A lone proline stands out on the helical binding site of this target, a sensor histidine kinase from an unclassified Streptomyces.

Target sequence: MHDFVAHDISGIVVQAQAARFVAATDPAHAVLALERIEKAGLSALAAMDRTVRMLHGPEAAATEPLPDVSQLHLLVENFTVAGATEAHLDLPHPVTERLSREAGSVAYRIVVEGLTNIRRHAPDASRATVAFTPTATTVEIRITNDRGAGPSARRAPRSGGLGLPALTEHAQALGGTLAAGPHGDGGWQLTAVLPAAPPKEKSP

Starting 75-residue minibinder: GEARELIAEAIELLERFLRLVRGAIRALRRFEKADDEEDREKFEEEIVKLFEEIYEVLKEIQKALEELEKAMRRQ

A model of the two together, with the target as the first chain:
Amino acid sequence: MHDFVAHDISGIVVQAQAARFVAATDPAHAVLALERIEKAGLSALAAMDRTVRMLHGPEAAATEPLPDVSQLHLLVENFTVAGATEAHLDLPHPVTERLSREAGSVAYRIVVEGLTNIRRHAPDASRATVAFTPTATTVEIRITNDRGAGPSARRAPRSGGLGLPALTEHAQALGGTLAAGPHGDGGWQLTAVLPAAPPKEKSP
Amino acid sequence: GEARELIAEAIELLERFLRLVRGAIRALRRFEKADDEEDREKFEEEIVKLFEEIYEVLKEIQKALEELEKAMRRQ
């Protein structure tokens, strides 16, 4: 009995109907409803990814794809649409070939957490970037945003959001690093370095 | 097999759905900021069309998930 996505879709339908009903008379409220729908859709995609892993039983040797590049691109584009911040993704093709499955999962979570921190703590930032830079043995992930409108006191992060300590430990367990701090004129930056598989070399 | 193909279809439909939702958010923001009644009507028509497309893709997603559930039970 799996209830992984069907339940989410029924809720999405109801919220979409509500958003349409108020779209002309209260467009700001309709936007908020669509943002909730976006989160539910992302959760549904995550559930499908878990289902793919469940189907990797005896047939796993035939398919071991890294996370789909379009999922990261969609994630970053959705961030741009859902708020005031324009986000840009720089994800070179070699990254998808170079990350182990575990490192790819951690990289995905780092991007989610970085964007979530921008949404919560710098919602009025004008621009954000998510950049992946591969080297011979690593991939560097940088998530930056420009100046944000801080909330009233005590909600702004100083070293990161609630998920950063756990992700830092996870990155370190893989042999990588994760750090966050101020960037530019009032902005913020998260930098992660994860090990990457060496380029495939011709050998028997 | 059949389950892997249905999962791939569901993922593609969900990605299409998210693009449509994103478009609707942008259209609503333009509608909210529009000062000209002609522009507001134009954006309103776009918003209605996007919601119709959202409903259609959601129906496709529901069907794909139903077929996936059946395929997984046969295993």

All structures and binding outcomes here are computed predictions, not measurements. Each candidate makes substitutions in the best binder so far, the incumbent, and is compared with it.

Problem. Is p.Ala24Lys predicted to bind better or worse than the starting design?

Solution. Worse; predicted binding drops. Ala24, on the binder's first helix, only grazes target Leu34, and the lysine candidate cannot be placed reliably. A long, charged side chain may fit poorly beside that leucine.

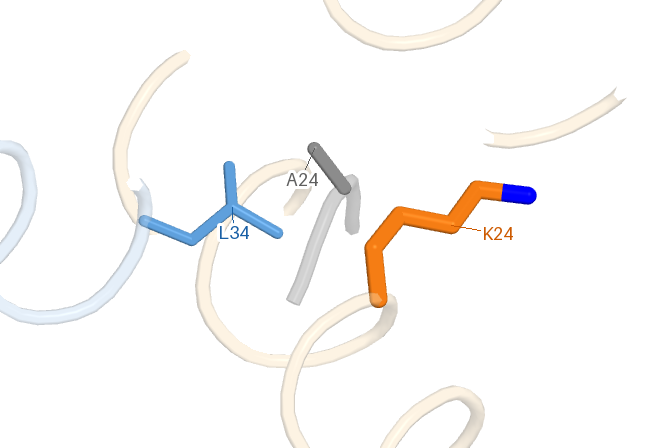
The p.Ala24Lys site, with the old side chain gray, the new one orange and target Leu34 blue. The close-ups each come from a single predicted structure, whose polar contacts are dashed; the text counts only contacts that most of the models share.

Problem. Is the predicted effect of p.Leu28Trp with p.Glu32Leu on affinity enhancing, neutral or detrimental?

Solution. Detrimental. On the binder's first helix, Leu28 nestles among target Ala23, Pro27, Ala30 and Val31, while binder Glu32 meets the same proline. The candidate has no dependable pose. Tryptophan may overfill this nonpolar patch, but neither substitution is isolated.

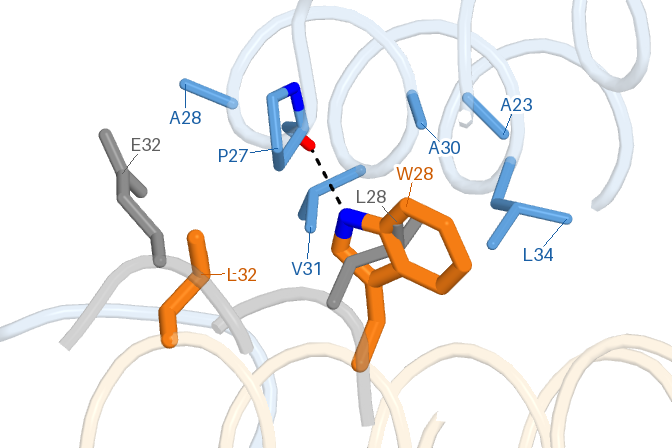
Substitutions p.Leu28Trp and p.Glu32Leu near target Ala23, Pro27, Ala30 and Val31.

Problem. Is the target expected to be bound less tightly after p.Glu32Met?

Solution. No, more tightly, and this becomes the incumbent. Methionine keeps glutamate's contact with target Pro27 and also reaches target Ala28. A flexible, uncharged chain probably suits these nonpolar residues better than a carboxylate does.

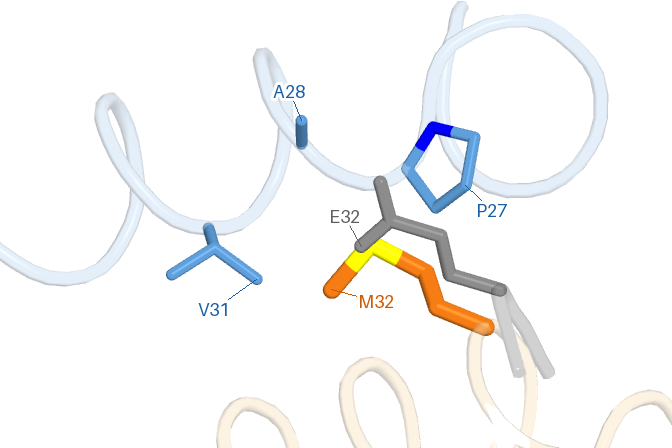
Substitution p.Glu32Met beside target Pro27, Ala28 and Val31.

Problem. Does p.Phe51Tyr with p.Tyr55Asp, both on the second helix, make modelled binding better or worse?

Solution. Worse. Binder Tyr51 retains phenylalanine's contacts with target Ala19, Arg20 and Leu34, but Asp55 gives up tyrosine's hold on target Ala16, Gln17 and Arg20. Binder Phe31 also leaves target Ala24. The short, charged aspartate is the likelier cause, though the pair cannot be separated.

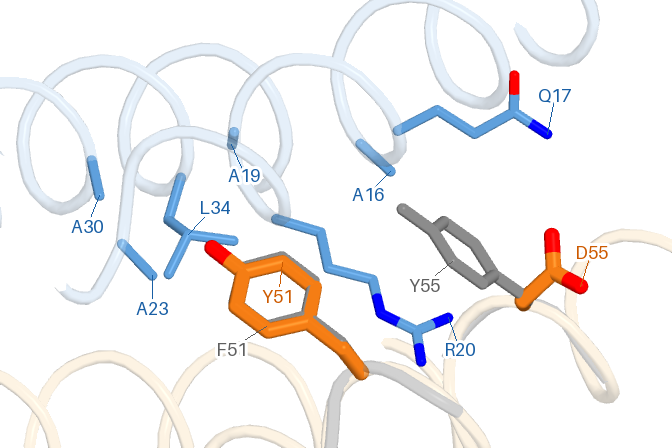
Substitutions p.Phe51Tyr and p.Tyr55Asp near target Ala16, Gln17, Arg20 and Leu34, with the old binder overlaid on the new pose.

Problem. How does p.Ile7Leu with p.Phe31Trp rate for computed affinity: enhancing, neutral or detrimental?

Solution. Strongly detrimental. At opposite ends of the binder's first helix, Ile7 touches target Thr51 and Leu55, and Phe31 covers target Ala24 and Pro27. No trustworthy pose emerges afterward. Both replacements remain hydrophobic, so altered shape or bulk may be responsible.

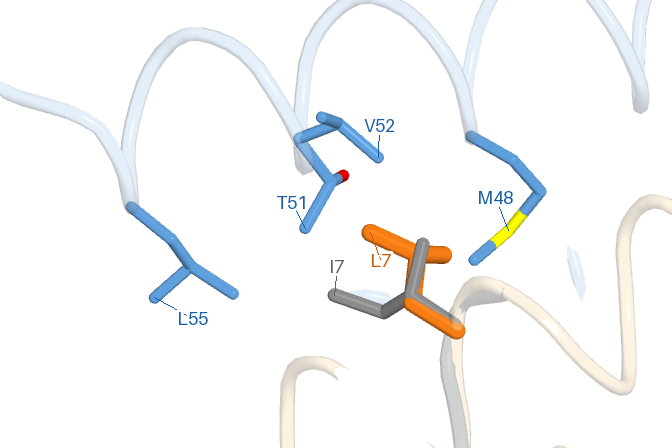
Substitution p.Ile7Leu, laid onto the earlier pose, with target Met48, Thr51, Val52 and Leu55.

Problem. Is the target predicted to be held less tightly after p.Glu15Arg, p.Lys33Ala and p.Tyr55Phe?

Solution. No, far more tightly, and all three carry forward. Binder Glu15 only brushes target Leu45, whereas Arg15 rests against target Leu74. Binder position 33 has no lasting contact either way, and Phe55 keeps tyrosine's partners, target Ala16, Gln17 and Arg20. Binder Arg22 gains target Ala82. These modest changes do not clearly explain so large a gain, and no single substitution can claim it.

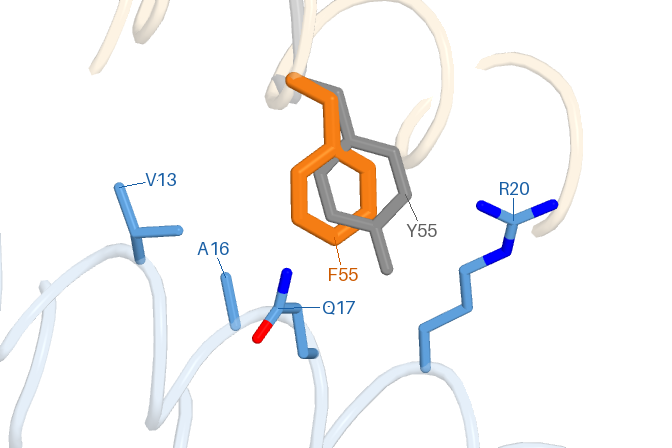
Substitution p.Tyr55Phe near target Ala16, Gln17 and Arg20, with the old binder overlaid on the new pose.

Problem. Should p.Met32Leu with p.Glu44Leu be expected to bind better or worse than the incumbent?

Solution. Neither; it is about the same, so the incumbent stays. Binder Leu32 covers target Pro27 and Ala28 as methionine does, and second-helix Leu44 firms up a faint contact with target Ala24. Binder Arg29 gains target Val31, while Arg15 loses target Leu74. Leucine seems tolerable at 32, which casts suspicion on the earlier p.Leu28Trp.

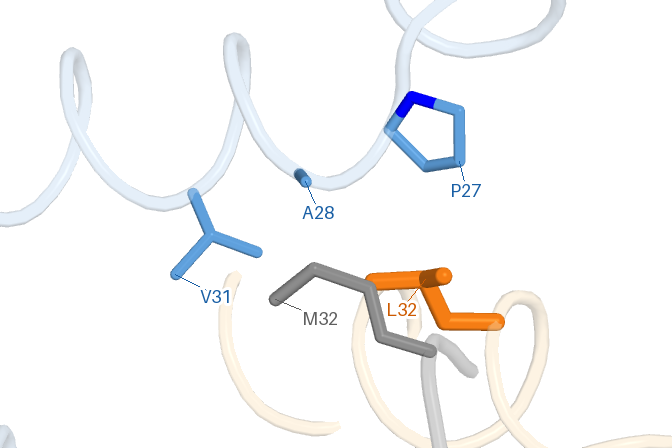
Substitution p.Met32Leu beside target Pro27, Ala28 and Val31.

Problem. Are p.Leu18Gln, p.Ile25Glu and p.Arg29Thr together enhancing, neutral or detrimental for predicted affinity?

Solution. Strongly detrimental. On the binder's first helix, Leu18 lies across target Glu38, Gly41 and Leu42. Glutamine hydrogen-bonds to that glutamate's backbone but trades target Leu42 for Ala82. Binder Glu25 loses isoleucine's contact with target Glu35 and forms a salt bridge to target Arg119, yet sits near the like charge of target Glu38. Binder Thr29 forfeits arginine's salt bridge to target Glu35. Lost packing and unfavorable charge plausibly outweigh the new polar bonds.

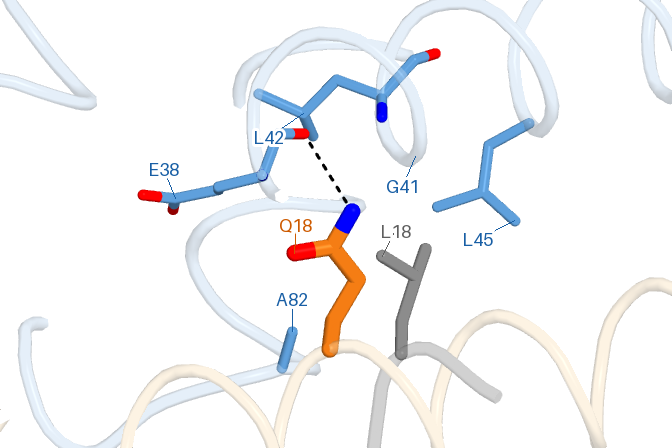
Substitution p.Leu18Gln among target Glu38, Gly41, Leu42 and Ala82.

Problem. Will the modelled grip on the target loosen after p.Ala24Tyr and p.Phe55Ile?

Solution. Yes, greatly. Binder Ala24 skims target Leu34 and Phe55 spans target Ala16, Gln17 and Arg20, but the candidate's placement is uncertain. Crowding at 24 would agree with the lysine result, although the branched isoleucine may contribute.

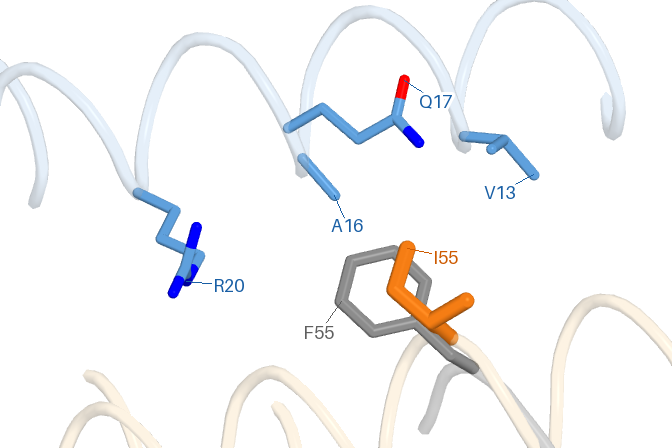
Substitution p.Phe55Ile near target Val13, Ala16, Gln17 and Arg20.

Problem. Is p.Ala3Pro with p.Ile7Gly predicted to bind better or worse?

Solution. Better, and both join the incumbent. Binder Pro3 keeps alanine's contact with target Leu55. Binder Ile7 lies against target Met48, Thr51, Val52 and Leu55, whereas glycine scarcely reaches that surface. Nearby, binder Arg4, Ala10 and Ile11 gain target Leu55, Met48 and Val52 respectively, though binder Arg15 and Leu65 lose target Leu74 and Met48. Removing bulk may let the first helix settle closer, and proline is often tolerated at a helix's start.

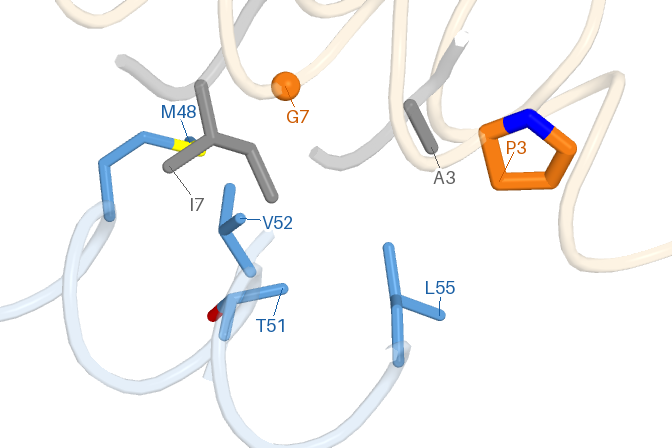
Substitutions p.Ile7Gly and p.Ala3Pro opposite target Met48, Thr51, Val52 and Leu55.

Problem. Is the computed effect of p.Leu14Tyr, p.Leu18Trp and p.Gln62Phe on affinity enhancing, neutral or detrimental?

Solution. Strongly detrimental. Binder Tyr14 keeps target Leu45 and Met48 but loses Ala44. Binder Trp18 adds target Ala82, and second-helix Phe62 adds target Val13 to Ile9. Meanwhile, binder Ala10 and Leu68 leave target Met48, and Leu58 leaves target Ile12. The larger rings may prop the helices away from the target.

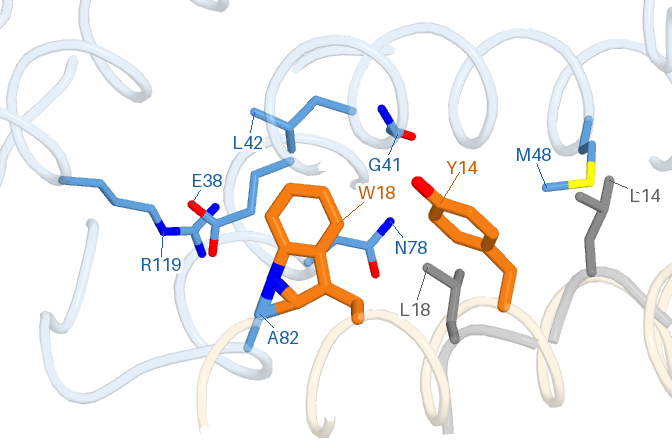
Substitutions p.Leu18Trp and p.Leu14Tyr near target Glu38, Gly41, Leu42 and Met48.

Problem. Is the target expected to be bound less tightly after p.Leu14Arg and p.Arg22Asn?

Solution. Yes, less tightly. Of leucine's partners, target Ala44, Leu45 and Met48, binder Arg14 retains only Leu45. Binder Arg22 hardly meets target Glu38, while Asn22 touches target Asn78 and Ala82 and hydrogen-bonds to target Arg119. The pose shifts, pulling binder Arg4 and Ile11 from some of their partners. A charge on the nonpolar patch is a plausible cause.

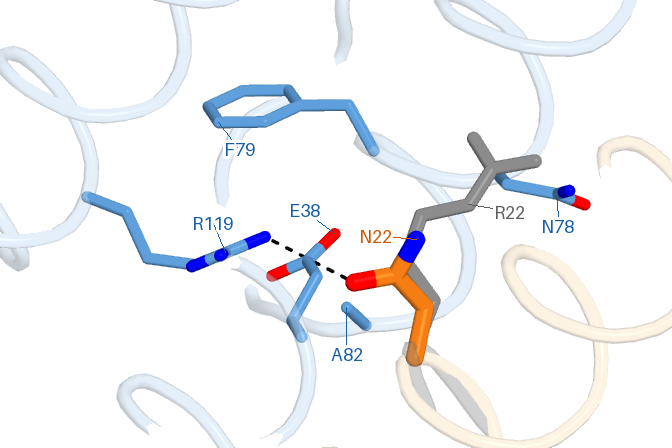
Substitution p.Arg22Asn near target Asn78, Ala82 and Arg119, with the old binder overlaid on the new pose.

Problem. Does p.Arg15Phe with p.Arg22Tyr give better or worse predicted binding?

Solution. Worse. Binder Phe15 keeps arginine's present contact with target Leu45 and adds target Gln71 and Tyr108. Binder Tyr22 turns a glancing contact with target Glu38 into a hydrogen bond and reaches target Leu75. These added contacts leave the decline unexplained.

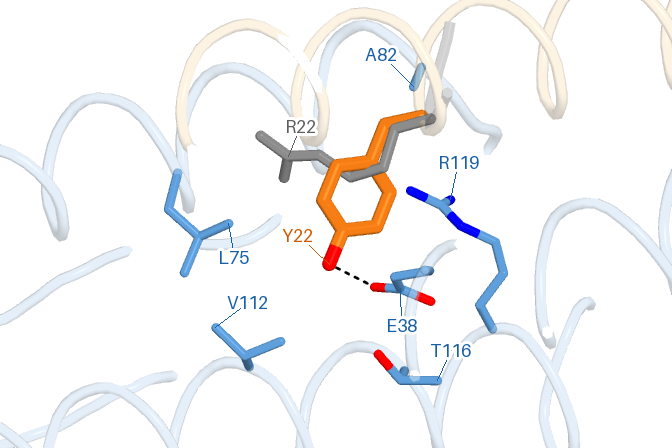
Substitution p.Arg22Tyr near target Glu38 and Leu75, with the old binder overlaid on the new pose.

Problem. For modelled affinity, is p.Phe17Trp with p.Met32Trp enhancing, neutral or detrimental?

Solution. Strongly detrimental. Both first-helix tryptophans inherit the old contacts: target Ile12 and Ile37 for position 17, and target Pro27 and Ala28 for 32. Binder Leu28 slips off that proline. Excess bulk is possible, but the contacts hardly account for the size of the drop.

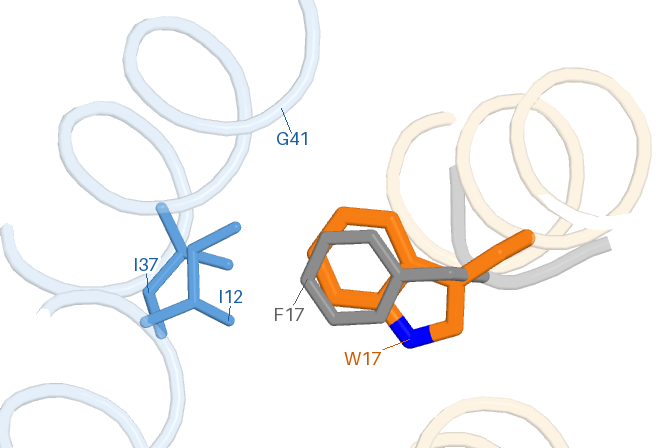
Substitution p.Phe17Trp beside target Ile12, Ile37 and Gly41.

Problem. Is the target predicted to be bound less tightly after p.Phe55Leu?

Solution. No, about equally tightly, and the incumbent keeps Phe55. Leucine covers the same target Ala16, Gln17 and Arg20, while binder Phe51 and Leu65 gain target Ala23 and Ala6 respectively. This patch apparently needs nonpolar coverage more than an aromatic ring.

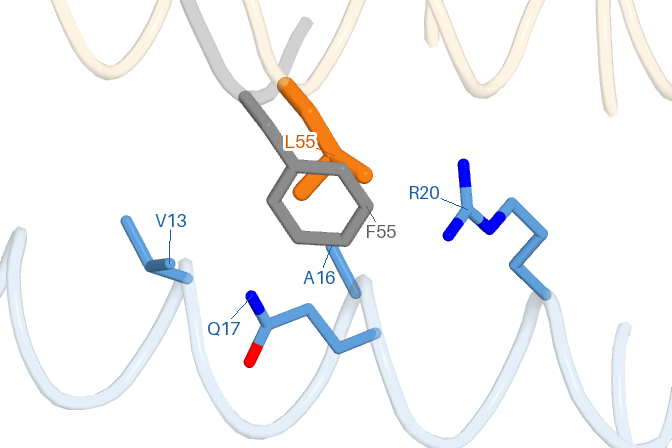
Substitution p.Phe55Leu near target Val13, Ala16, Gln17 and Arg20.

Problem. Is p.Ile25Lys with p.Arg26Gln expected to bind better or worse than the incumbent?

Solution. Neither; it is about the same, and the pair is not kept. Binder Lys25 preserves isoleucine's contacts with target Leu34 and Glu35 and adds a salt bridge to target Glu38. Binder position 26 makes no stable contact before or after. The cost of stripping water from the charges may offset the bridge.

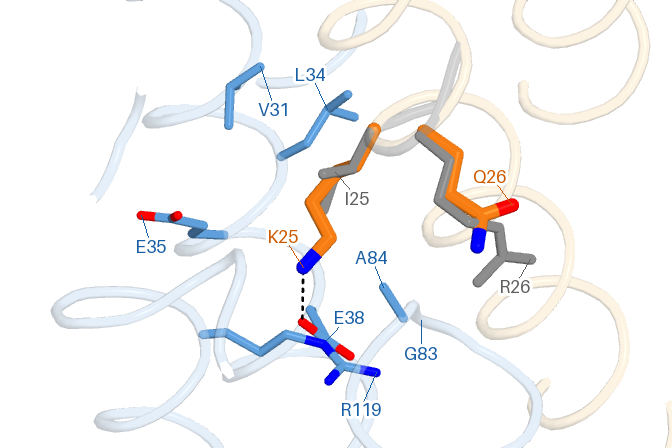
Substitutions p.Ile25Lys and p.Arg26Gln near target Leu34, Glu35 and Glu38, with the old binder overlaid on the new pose.

The best design overall carries p.Ala3Pro, p.Ile7Gly, p.Glu15Arg, p.Glu32Met, p.Lys33Ala and p.Tyr55Phe. Its interface is confidently modelled, and its predicted binding is far better than the starting design's.

Final sequence: GEPRELGAEAIELLRRFLRLVRGAIRALRRFMAADDEEDREKFEEEIVKLFEEIFEVLKEIQKALEELEKAMRRQ

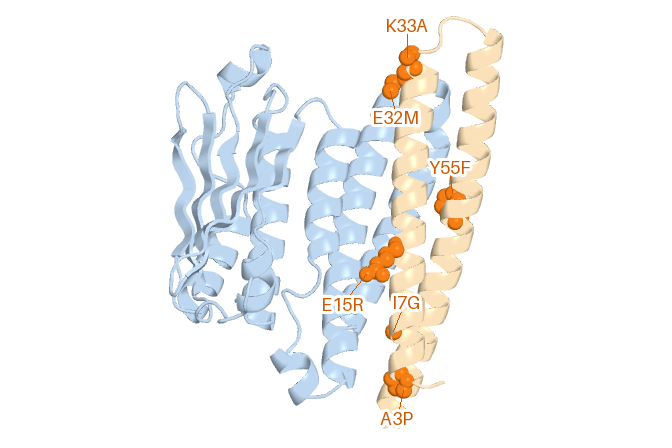
The whole final complex, with the target pale blue, the binder pale orange and side chains that differ from the start as orange spheres.

For this target, the predictions favor a closely fitting, mostly nonpolar face spread over two helices. On the first, binder Ile11, Leu14, Phe17 and Leu18 cover the target from Ile37 to Val52, and Gly7 paired with Pro3 suits the helix's start. Binder Leu28, Phe31 and Met32 surround target Pro27, with methionine at 32 the only gain traced to a single substitution. On the second helix, binder Phe51 and a phenylalanine or leucine at 55 cover the surface around target Arg20. Near target Glu35 and Glu38, the favored binder has Arg29 and either isoleucine or lysine at 25.

The predictions disfavor enlarging binder Ala24, larger aromatics at 14, 17, 18, 28, 31 or 32, polar replacements for Leu14 and Leu18, and acids at 25 or 55. Most of these warnings come from combined substitutions, so blame at any one position is tentative. Extra contacts, hydrogen bonds and salt bridges do not by themselves ensure better predicted binding.